# Nanobody substitutions against a DUF1127 domain-containing protein

A glutamate sits on a helix in the middle of this site, its acidic side chain next door to a run of hydrophobic residues. It belongs to the target, a DUF1127 domain-containing protein from Roseobacteraceae. All structures here were computed, so every effect on binding is a prediction rather than a measurement.

Target sequence: MAQALNATTQTLGFADRFAEFRKNLADRWARYRVYQETLAELSHLDDRDLLDLGMSRSQIRQVALEAAYGN

Starting nanobody: QVQLVETGGGLVQAGGSLRLSCAASGSISGILRMGWFRQAPGKEREFVATISRARGSTYYADSVKGRFTISRDNGKNMVYLQMHSLKPEDTAIYYCAAGYAAVLDSVAFVNYWGQGTQVTVSS

This is the structural model for those sequences.
């Protein structure tokens, strides 16, 4: 009885920790993809488009980082 | 700060059409995408459509593709959602959304929300 309860508790604890681990990895991957896609989109804009968005080409990396990871 | 104000919601018959508008004001420089999400009673807020402010590229949720069209005004701060062939399952509060990232298909990347406008589609 105690072994079965401990095994069940460990199994549930492992499953919960594994699910949390997968969620954290997915979130980090999603933010990295957002950074890369934002950087790519801004890099393909000409200087007039960037000016219309209120930024210069020298700022695009910082803008992409803040968009993905800011706050 | 950015403020988003939706208009155009209402009651419409199944098969009907409705056009939502969203006006953005405040410090909107740097906003790269605007779009629409919706939330039906008892459900999570889900992505509907997004448009880039720079080049106007669009992306749609599969559930609305072919029926809804997102658009924007030239050089202004307005985004529109034209809805056709409305179904009862489209009934929801529709929220305008804005973000600094090139991706706006998840609530995680929305930086600003509007107050929402109710759309009700009756059978």
């Amino acid at each position: 009885m105690a072994q079965a309860l401990n095994a069940t508790t460990q199994t549930l604890g492992f499953a919960d920790r594994f699910a949390e681990f997968r969620k954290n990895l997915a979130d980090r991957w999603a933010r990295y993809r957002v950074y890369q896609e934002t950087l790519a989109e801004l890099s393909h804009l000409d200087d007039r488009d960037l000016l219309d968005l209120g930024m210069s080409r020298s700022q695009i990396r910082q803008v992409a980082l803040e968009a993905a990871y800011g706050n | 700060q950015v403020q988003l104000v939706e208009t155009g919601g209402g009651l419409v018959q199944a098969g009907g059409s409705l056009r939502l508008s969203c006006a953005a004001s405040g410090s909107i420089s740097g906003i790269l995408r605007m779009g629409w999400f919706r939330q039906a009673p008892g459900k999570e807020r889900e992505f509907v459509a997004t448009i880039s402010r720079a080049r106007g590229s669009t992306y749609y949720a599969d559930s609305v593709k072919g029926r809804f069209t997102i658009s924007r005004d030239n050089g202004k701060n307005m985004v529109y959602l034209q809805m056709h062939s409305l179904k009862p399952e489209d009934t929801a509060i529709y929220y305008c959304a804005a973000g600094y990232a090139a991706v706006l298909d998840s609530v995680a990347f929305v930086n600003y929300w509007g107050q929402g406008t109710q759309v009700t589609v009756s059978s």

Numbering is sequential along each chain, with no antibody scheme, and substitutions always refer to the binder. At the start, the binder's CDR1 loop lay against target Leu42 and Leu53. CDR2 met the central glutamate, Glu41, along with Leu45, while CDR3 followed the target from Arg31 to Glu41 and reached across to Ala67.

## Variant 1: Gly30Glu, Leu32Val

In CDR1, Gly30 shared a backbone hydrogen bond with target Leu53, and Leu32 rested against target Leu42. Replacing both was predicted to be harmful. No reliable binding pose emerged, but valine may have been too short, or glutamate too restrictive for the backbone.

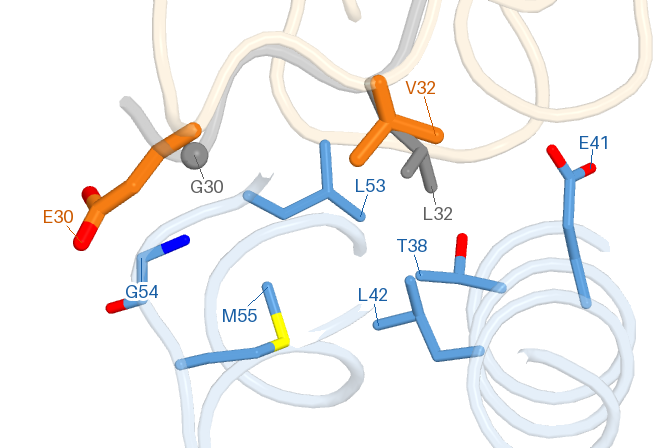
Leu32Val and Gly30Glu, with old side chains in gray, new ones in orange and target residues, including Leu42 and Leu53, in blue. Throughout, dashed lines are the polar contacts of just the one model drawn; the text follows the consensus of the predictions, so the two can differ.

## Variant 2: Leu32Ile, Ser52Asp

This pair altered Leu32, which touched target Leu42, and CDR2's Ser52, which hydrogen-bonded to target Glu41. The result was a predicted loss against the start, with the binder's placement uncertain. An aspartate beside the target's glutamate would plausibly be repelled.

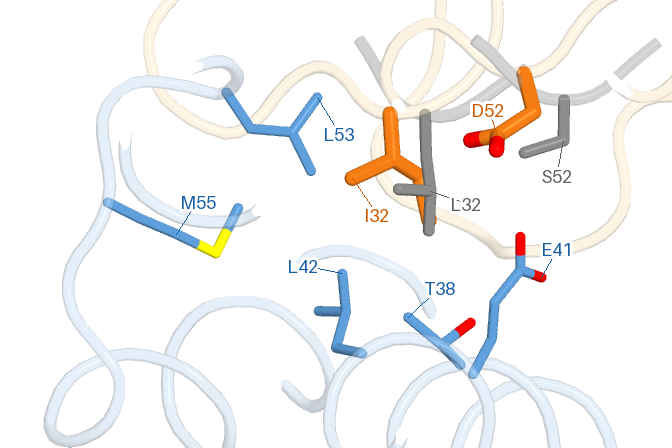
Leu32Ile and Ser52Asp near target Glu41 and Leu42.

## Variant 3: Gly30Glu, Ser52Gly, Arg55Lys, Ala102Leu

All three loops changed. Gly30 and Ser52 had hydrogen-bonded to target Leu53 and Glu41, and Arg55 had leaned on target Leu45. Ala102 had nestled against target Thr38 and Glu41, its backbone bonding to the threonine. The modelled interface deteriorated relative to the start, leaving no dependable structure from which to assign blame.

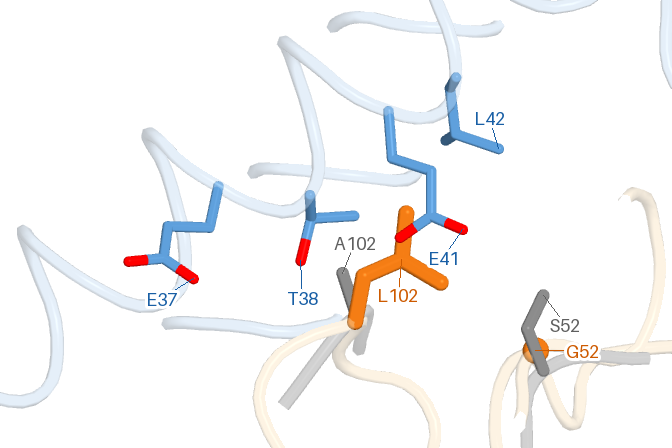
Ala102Leu and Ser52Gly near target Glu37, Thr38 and Glu41.

## Variant 4: Tyr100Lys, Ala102Val

Within CDR3, Tyr100 lay on target Ala67, and Ala102 sat against target Thr38 and Glu41. These substitutions were predicted to be harmful, so the start remained the best design so far. The pose was unresolved, though a branched valine might crowd a backbone so close to the helix.

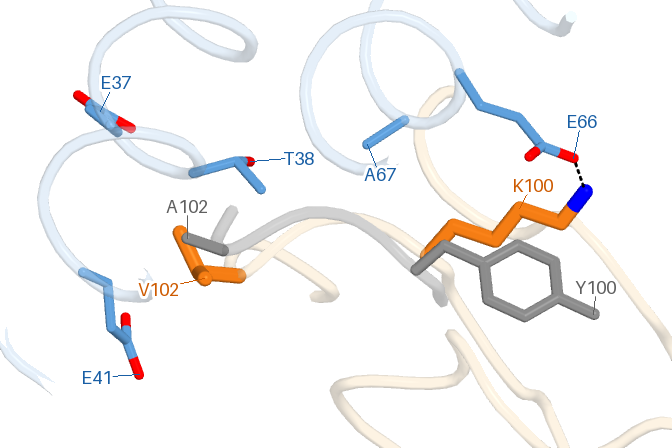
Ala102Val and Tyr100Lys near target Thr38, Glu41 and Ala67.

## Variant 5: Tyr100Ile, Phe109Leu

Two CDR3 aromatics became aliphatic: Tyr100, against target Ala67, and Phe109, against target Arg31 and Val34. The modelled interface improved, and both substitutions were carried forward.

Ile100 touched target Glu66 as well as Ala67, whereas Leu109 kept only Val34. Binder Arg55 gained a salt bridge to target Asp49, while binder Ala101 and Val103 lost some packing. Isoleucine's broader contact may explain the gain, but it was not tested alone.

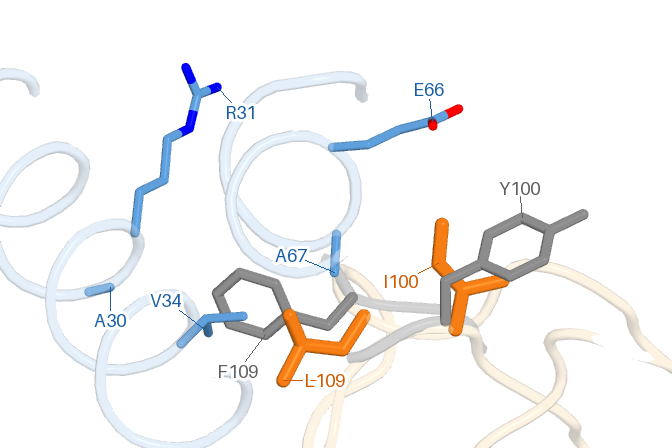
Phe109Leu and Tyr100Ile near target Arg31, Val34, Glu66 and Ala67.

## Variant 6: Leu32Trp, Asn111Asp

Binder Leu32 now touched target Leu42 and Leu53, while CDR3's Asn111 had no lasting partner. Changing them brought a large predicted loss against variant 5. The binder could not be placed with confidence; tryptophan may have been too bulky, although the added charge could also have mattered.

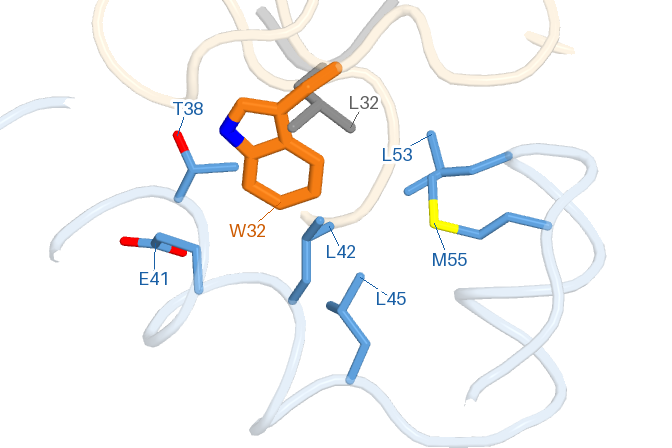
Leu32Trp near target Leu42, Leu45 and Leu53.

## Variant 7: Ala101Gly, Val103Ile, Leu104Ser, Leu109Phe

In CDR3, Ala101 grazed target Val34, Thr38 and Ala67, Val103 met target Glu37, Leu104 had no regular contact, and Leu109 touched target Val34. The modelled interface improved greatly, making this the best design so far, with all four substitutions kept.

The restored Phe109 covered target Ala30, Arg31 and Val34. Gly101 only brushed the target, and Ile103 and Ser104 made no sustained contact. Binder Asp105 gained a salt bridge to target Arg33, and Ser52 regained its bond to target Glu41. Binder Leu32 traded target Leu53 for Glu41, and Ala102 lost some packing. The ring probably covered the helix better, and glycine may have let the loop resettle, but their contributions were not separated.

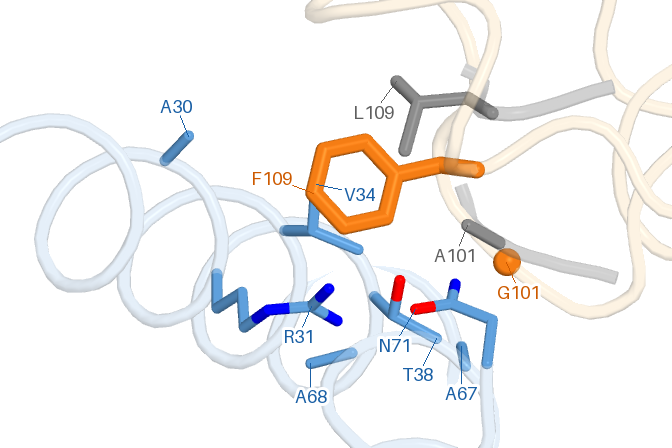
Leu109Phe and Ala101Gly near target Ala30, Arg31, Val34 and Thr38.

## Variant 8: Ala102Leu, Phe109His

Binder Ala102 lay against target Glu37 and bonded through its backbone to Thr38, while Phe109 covered target Ala30, Arg31 and Val34. This pair was predicted to be very harmful compared with variant 7. No trustworthy pose resulted. Leucine may have lacked room, and histidine offers a smaller, more polar ring.

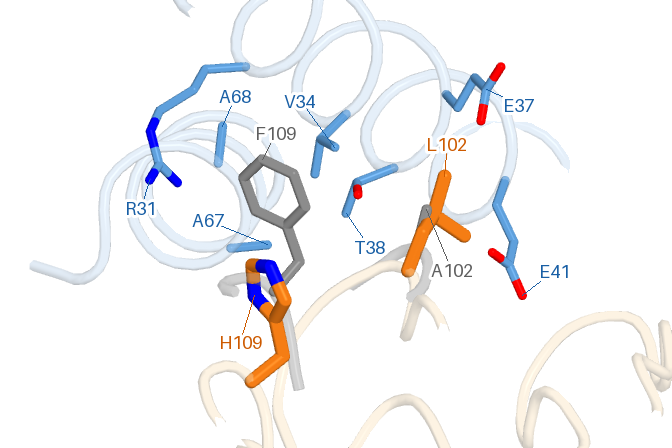
Phe109His and Ala102Leu near target Arg31, Val34, Glu37 and Thr38.

## Variant 9: Gly101Ala, Asp105Ser

Binder Gly101 skimmed target Thr38 and Ala67. Asp105 paired with target Arg33 and touched Val34, though it lay near the like-charged Glu37. A large predicted loss followed their replacement.

Ser105 held no steady contact, and Ala101 touched only lightly. Binder Ala108 lost its backbone bond to target Asn71 and Phe109 left target Ala30, despite new contacts at binder Gly30 and Ala102. The missing salt bridge is a likely cause, though the added methyl group may also have shifted the loop.

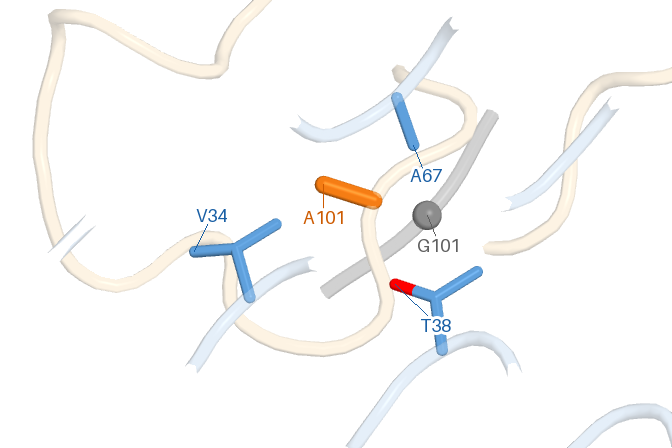
Gly101Ala near target Val34, Thr38 and Ala67.

## Variant 10: Gly30Ile, Leu32Met, Arg55Trp, Asp105Tyr

Gly30 brushed target Leu53, and Leu32 touched target Glu41 and Leu42. Besides packing, Arg55 formed salt bridges with target Asp46 and Asp49, and Asp105 with target Arg33. The modelled interface deteriorated sharply from variant 7. With no credible pose the cause is uncertain, but removing both charged partners is a reasonable suspect.

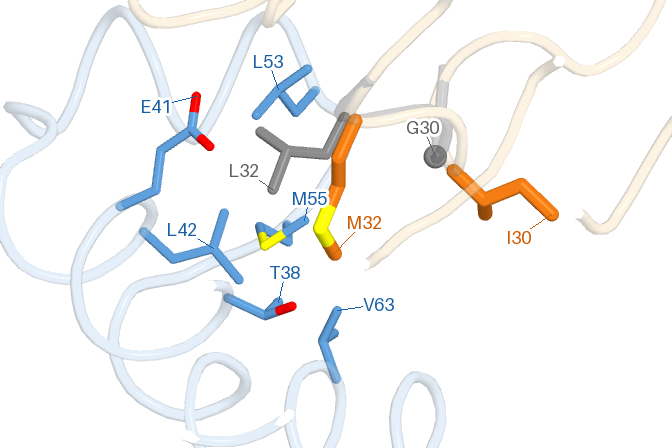
Leu32Met and Gly30Ile, laid onto the earlier design's pose, near target Glu41, Leu42 and Leu53.

## Variant 11: Ser52Arg, Ala102Arg

Arginines replaced Ser52, bonded to target Glu41, and Ala102, which met target Glu37 and Thr38. The predicted loss was large, and the binder found no convincing position. Although the charges complemented the nearby glutamates, such long side chains probably did not fit.

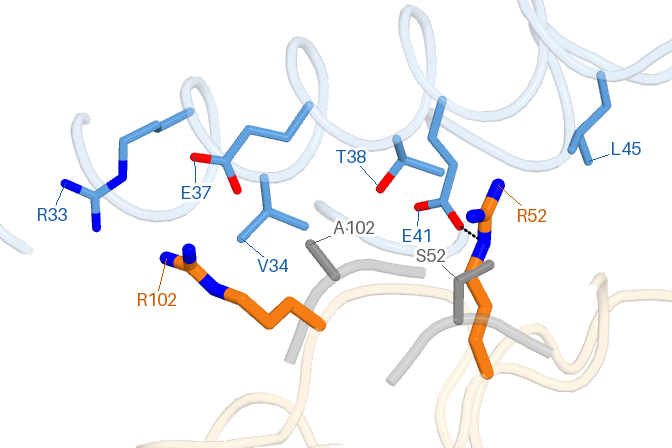
Ala102Arg and Ser52Arg near target Glu37, Thr38 and Glu41.

## Variant 12: Val107Pro, Ala108Gln

In CDR3, Val107 had no persistent contact, and the backbone of Ala108 bonded to target Asn71. The substitutions were predicted to be helpful relative to variant 7, and both joined the best design so far.

Gln108 hydrogen-bonded to target Asp27 and Arg31 instead, while Pro107 had no steady partner. Glutamine's amide both donates and accepts hydrogen bonds, which likely suited this acid and base. Proline may have helped by stiffening the loop.

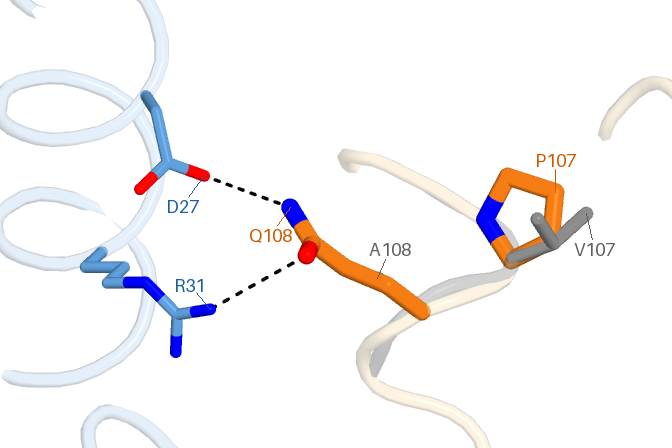
Ala108Gln and Val107Pro with target Asp27 and Arg31.

## Variant 13: Ser52Thr, Arg55Ser

In CDR2, Ser52 bonded to target Glu41, while Arg55 engaged the target's His44 backbone, Leu45 and Asp49. Against variant 12, the modelled interface deteriorated severely.

Thr52 kept the hydrogen bond and pressed against Glu41, but Ser55 held none of arginine's contacts. New interactions, including a salt bridge from binder Arg33 to target Glu37, did not compensate. Losing Arg55 seems the simplest explanation, although threonine cannot be cleared.

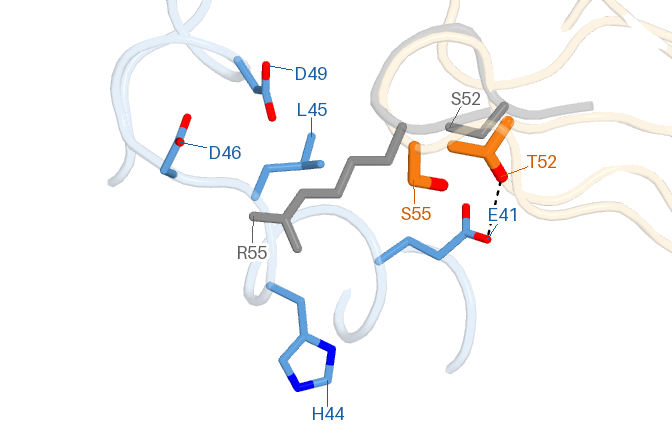
Arg55Ser and Ser52Thr near target Glu41, His44, Leu45 and Asp49.

## Variant 14: Ser52Thr, Gln108Ser

Here the residues replaced were Ser52, bonded to target Glu41, and Gln108, bonded to target Asp27 and Arg31. The combination was predicted to be very harmful.

Thr52 scarcely reached Glu41, and Ser108 had no stable partner. Binder Asp105 also lost target Arg33 and Val34, though contacts appeared elsewhere. Serine was probably too short to replace glutamine, but since Ser52Thr featured in two large predicted losses, it may have carried its own cost.

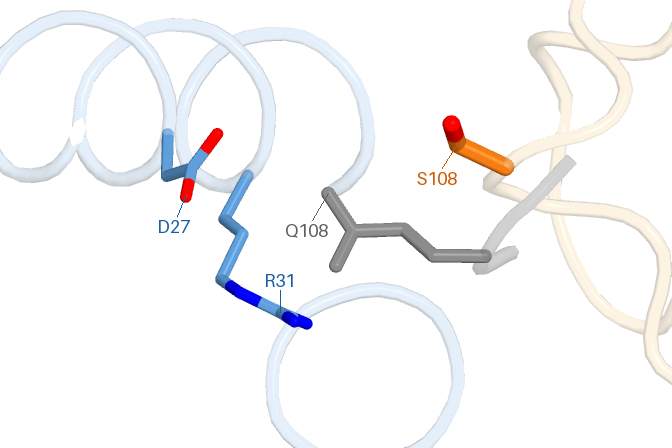
Gln108Ser with target Asp27 and Arg31.

## Variant 15: Ser29Arg, Gly30Asn, Ala54Val, Asp105Glu

Binder Ser29 and Gly30 lightly touched the target around Leu53, Ala54 rested on target Leu45, and Asp105 paired with target Arg33. The set was predicted to be harmless but no real advance, so variant 12 remained the best design so far.

Arg29 bonded to the target backbone at Leu51 and Asp52 and lay over Leu53 and Gly54. Asn30 stayed marginal, Val54 met target Asp49 and Leu53, and Glu105 preserved the salt bridge. The added contacts do not explain the unchanged outcome.

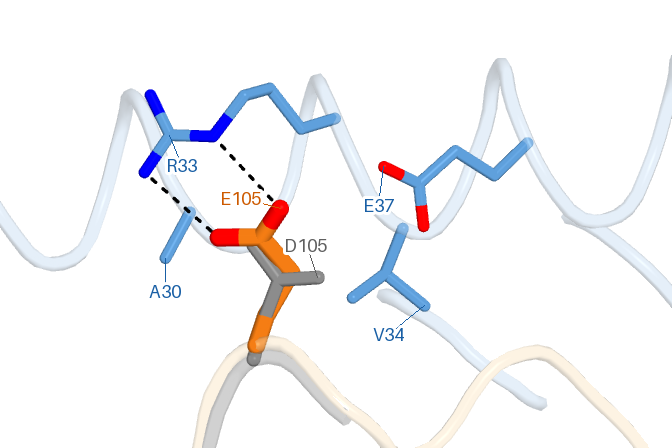
Asp105Glu near target Arg33, Val34 and Glu37.

## Variant 16: Gly30Arg, Leu32Gln

Polar side chains replaced Gly30, which grazed target Leu53, and Leu32, which lay against target Glu41 and Leu42. This gave a predicted loss against variant 12.

Arg30 formed a salt bridge with target Glu66, and Gln32 hydrogen-bonded to target Glu41 while still touching Leu42. These bonds may not have repaid the cost of burying polar groups or giving up glycine's flexibility.

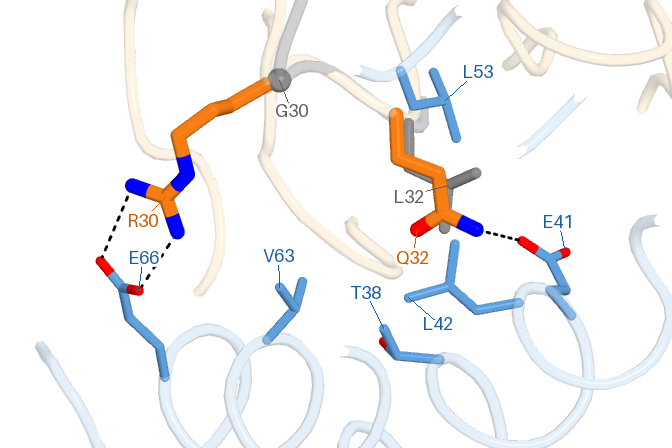
Leu32Gln and Gly30Arg near target Glu41, Leu42 and Glu66.

## Variant 17: Ile31Tyr, Arg33Met, Arg53Tyr, Phe109Trp

Binder Ile31 and Arg53 skimmed target Leu53, binder Arg33 formed a salt bridge with target Glu41, and Phe109 covered target Ala30, Arg31, Val34 and Ala68. The modelled interface deteriorated greatly, with no reliable pose. The removed charge or the larger rings could have been responsible.

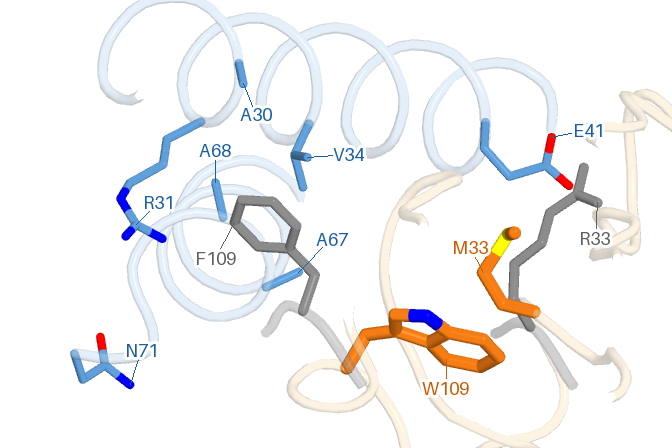
Phe109Trp and Arg33Met near target Arg31, Val34, Glu41 and Ala68.

## The substitutions carried forward

Variant 12 was the overall best, with a confidently modelled interface and a large predicted gain over the start. It carried Tyr100Ile, Ala101Gly, Val103Ile, Leu104Ser, Val107Pro and Ala108Gln, all in CDR3, with position 109 back at phenylalanine.

Final sequence: QVQLVETGGGLVQAGGSLRLSCAASGSISGILRMGWFRQAPGKEREFVATISRARGSTYYADSVKGRFTISRDNGKNMVYLQMHSLKPEDTAIYYCAAGIGAISDSPQFVNYWGQGTQVTVSS

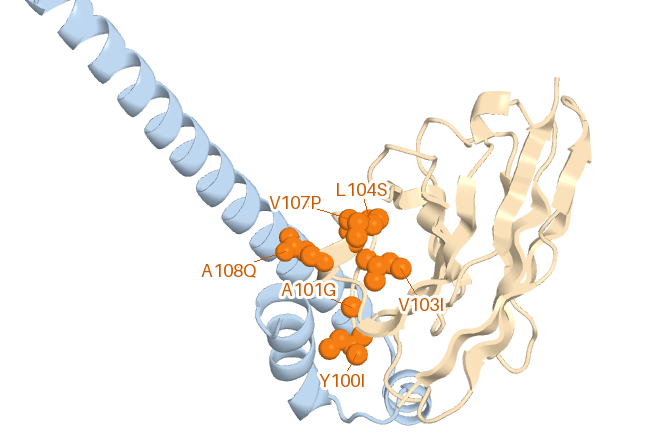
The whole final complex, with the target pale blue, the binder pale orange and side chains that differ from the start as orange spheres.

## What this target wants from a binder

The predictions favor surrounding target Glu41 with a leucine at binder position 32, an arginine at 33 and a serine at 52. They also favor complementary charges on either side: binder Arg55 for target Asp49, and an acid at 105 for target Arg33, where glutamate appeared tolerable in place of aspartate.

In CDR3, they favor isoleucine at 100 against target Glu66 and Ala67, and small residues at 101 and 102 beside target Thr38. Glutamine at 108 suits target Asp27 and Arg31, and phenylalanine at 109 suits the patch around target Val34.

They argue against enlarging binder Ala102, replacing Leu32 or Ser52, and removing the charges at 33, 55 or 105. Every variant combined substitutions, so these preferences remain inferences, and extra contacts alone did not ensure a predicted gain.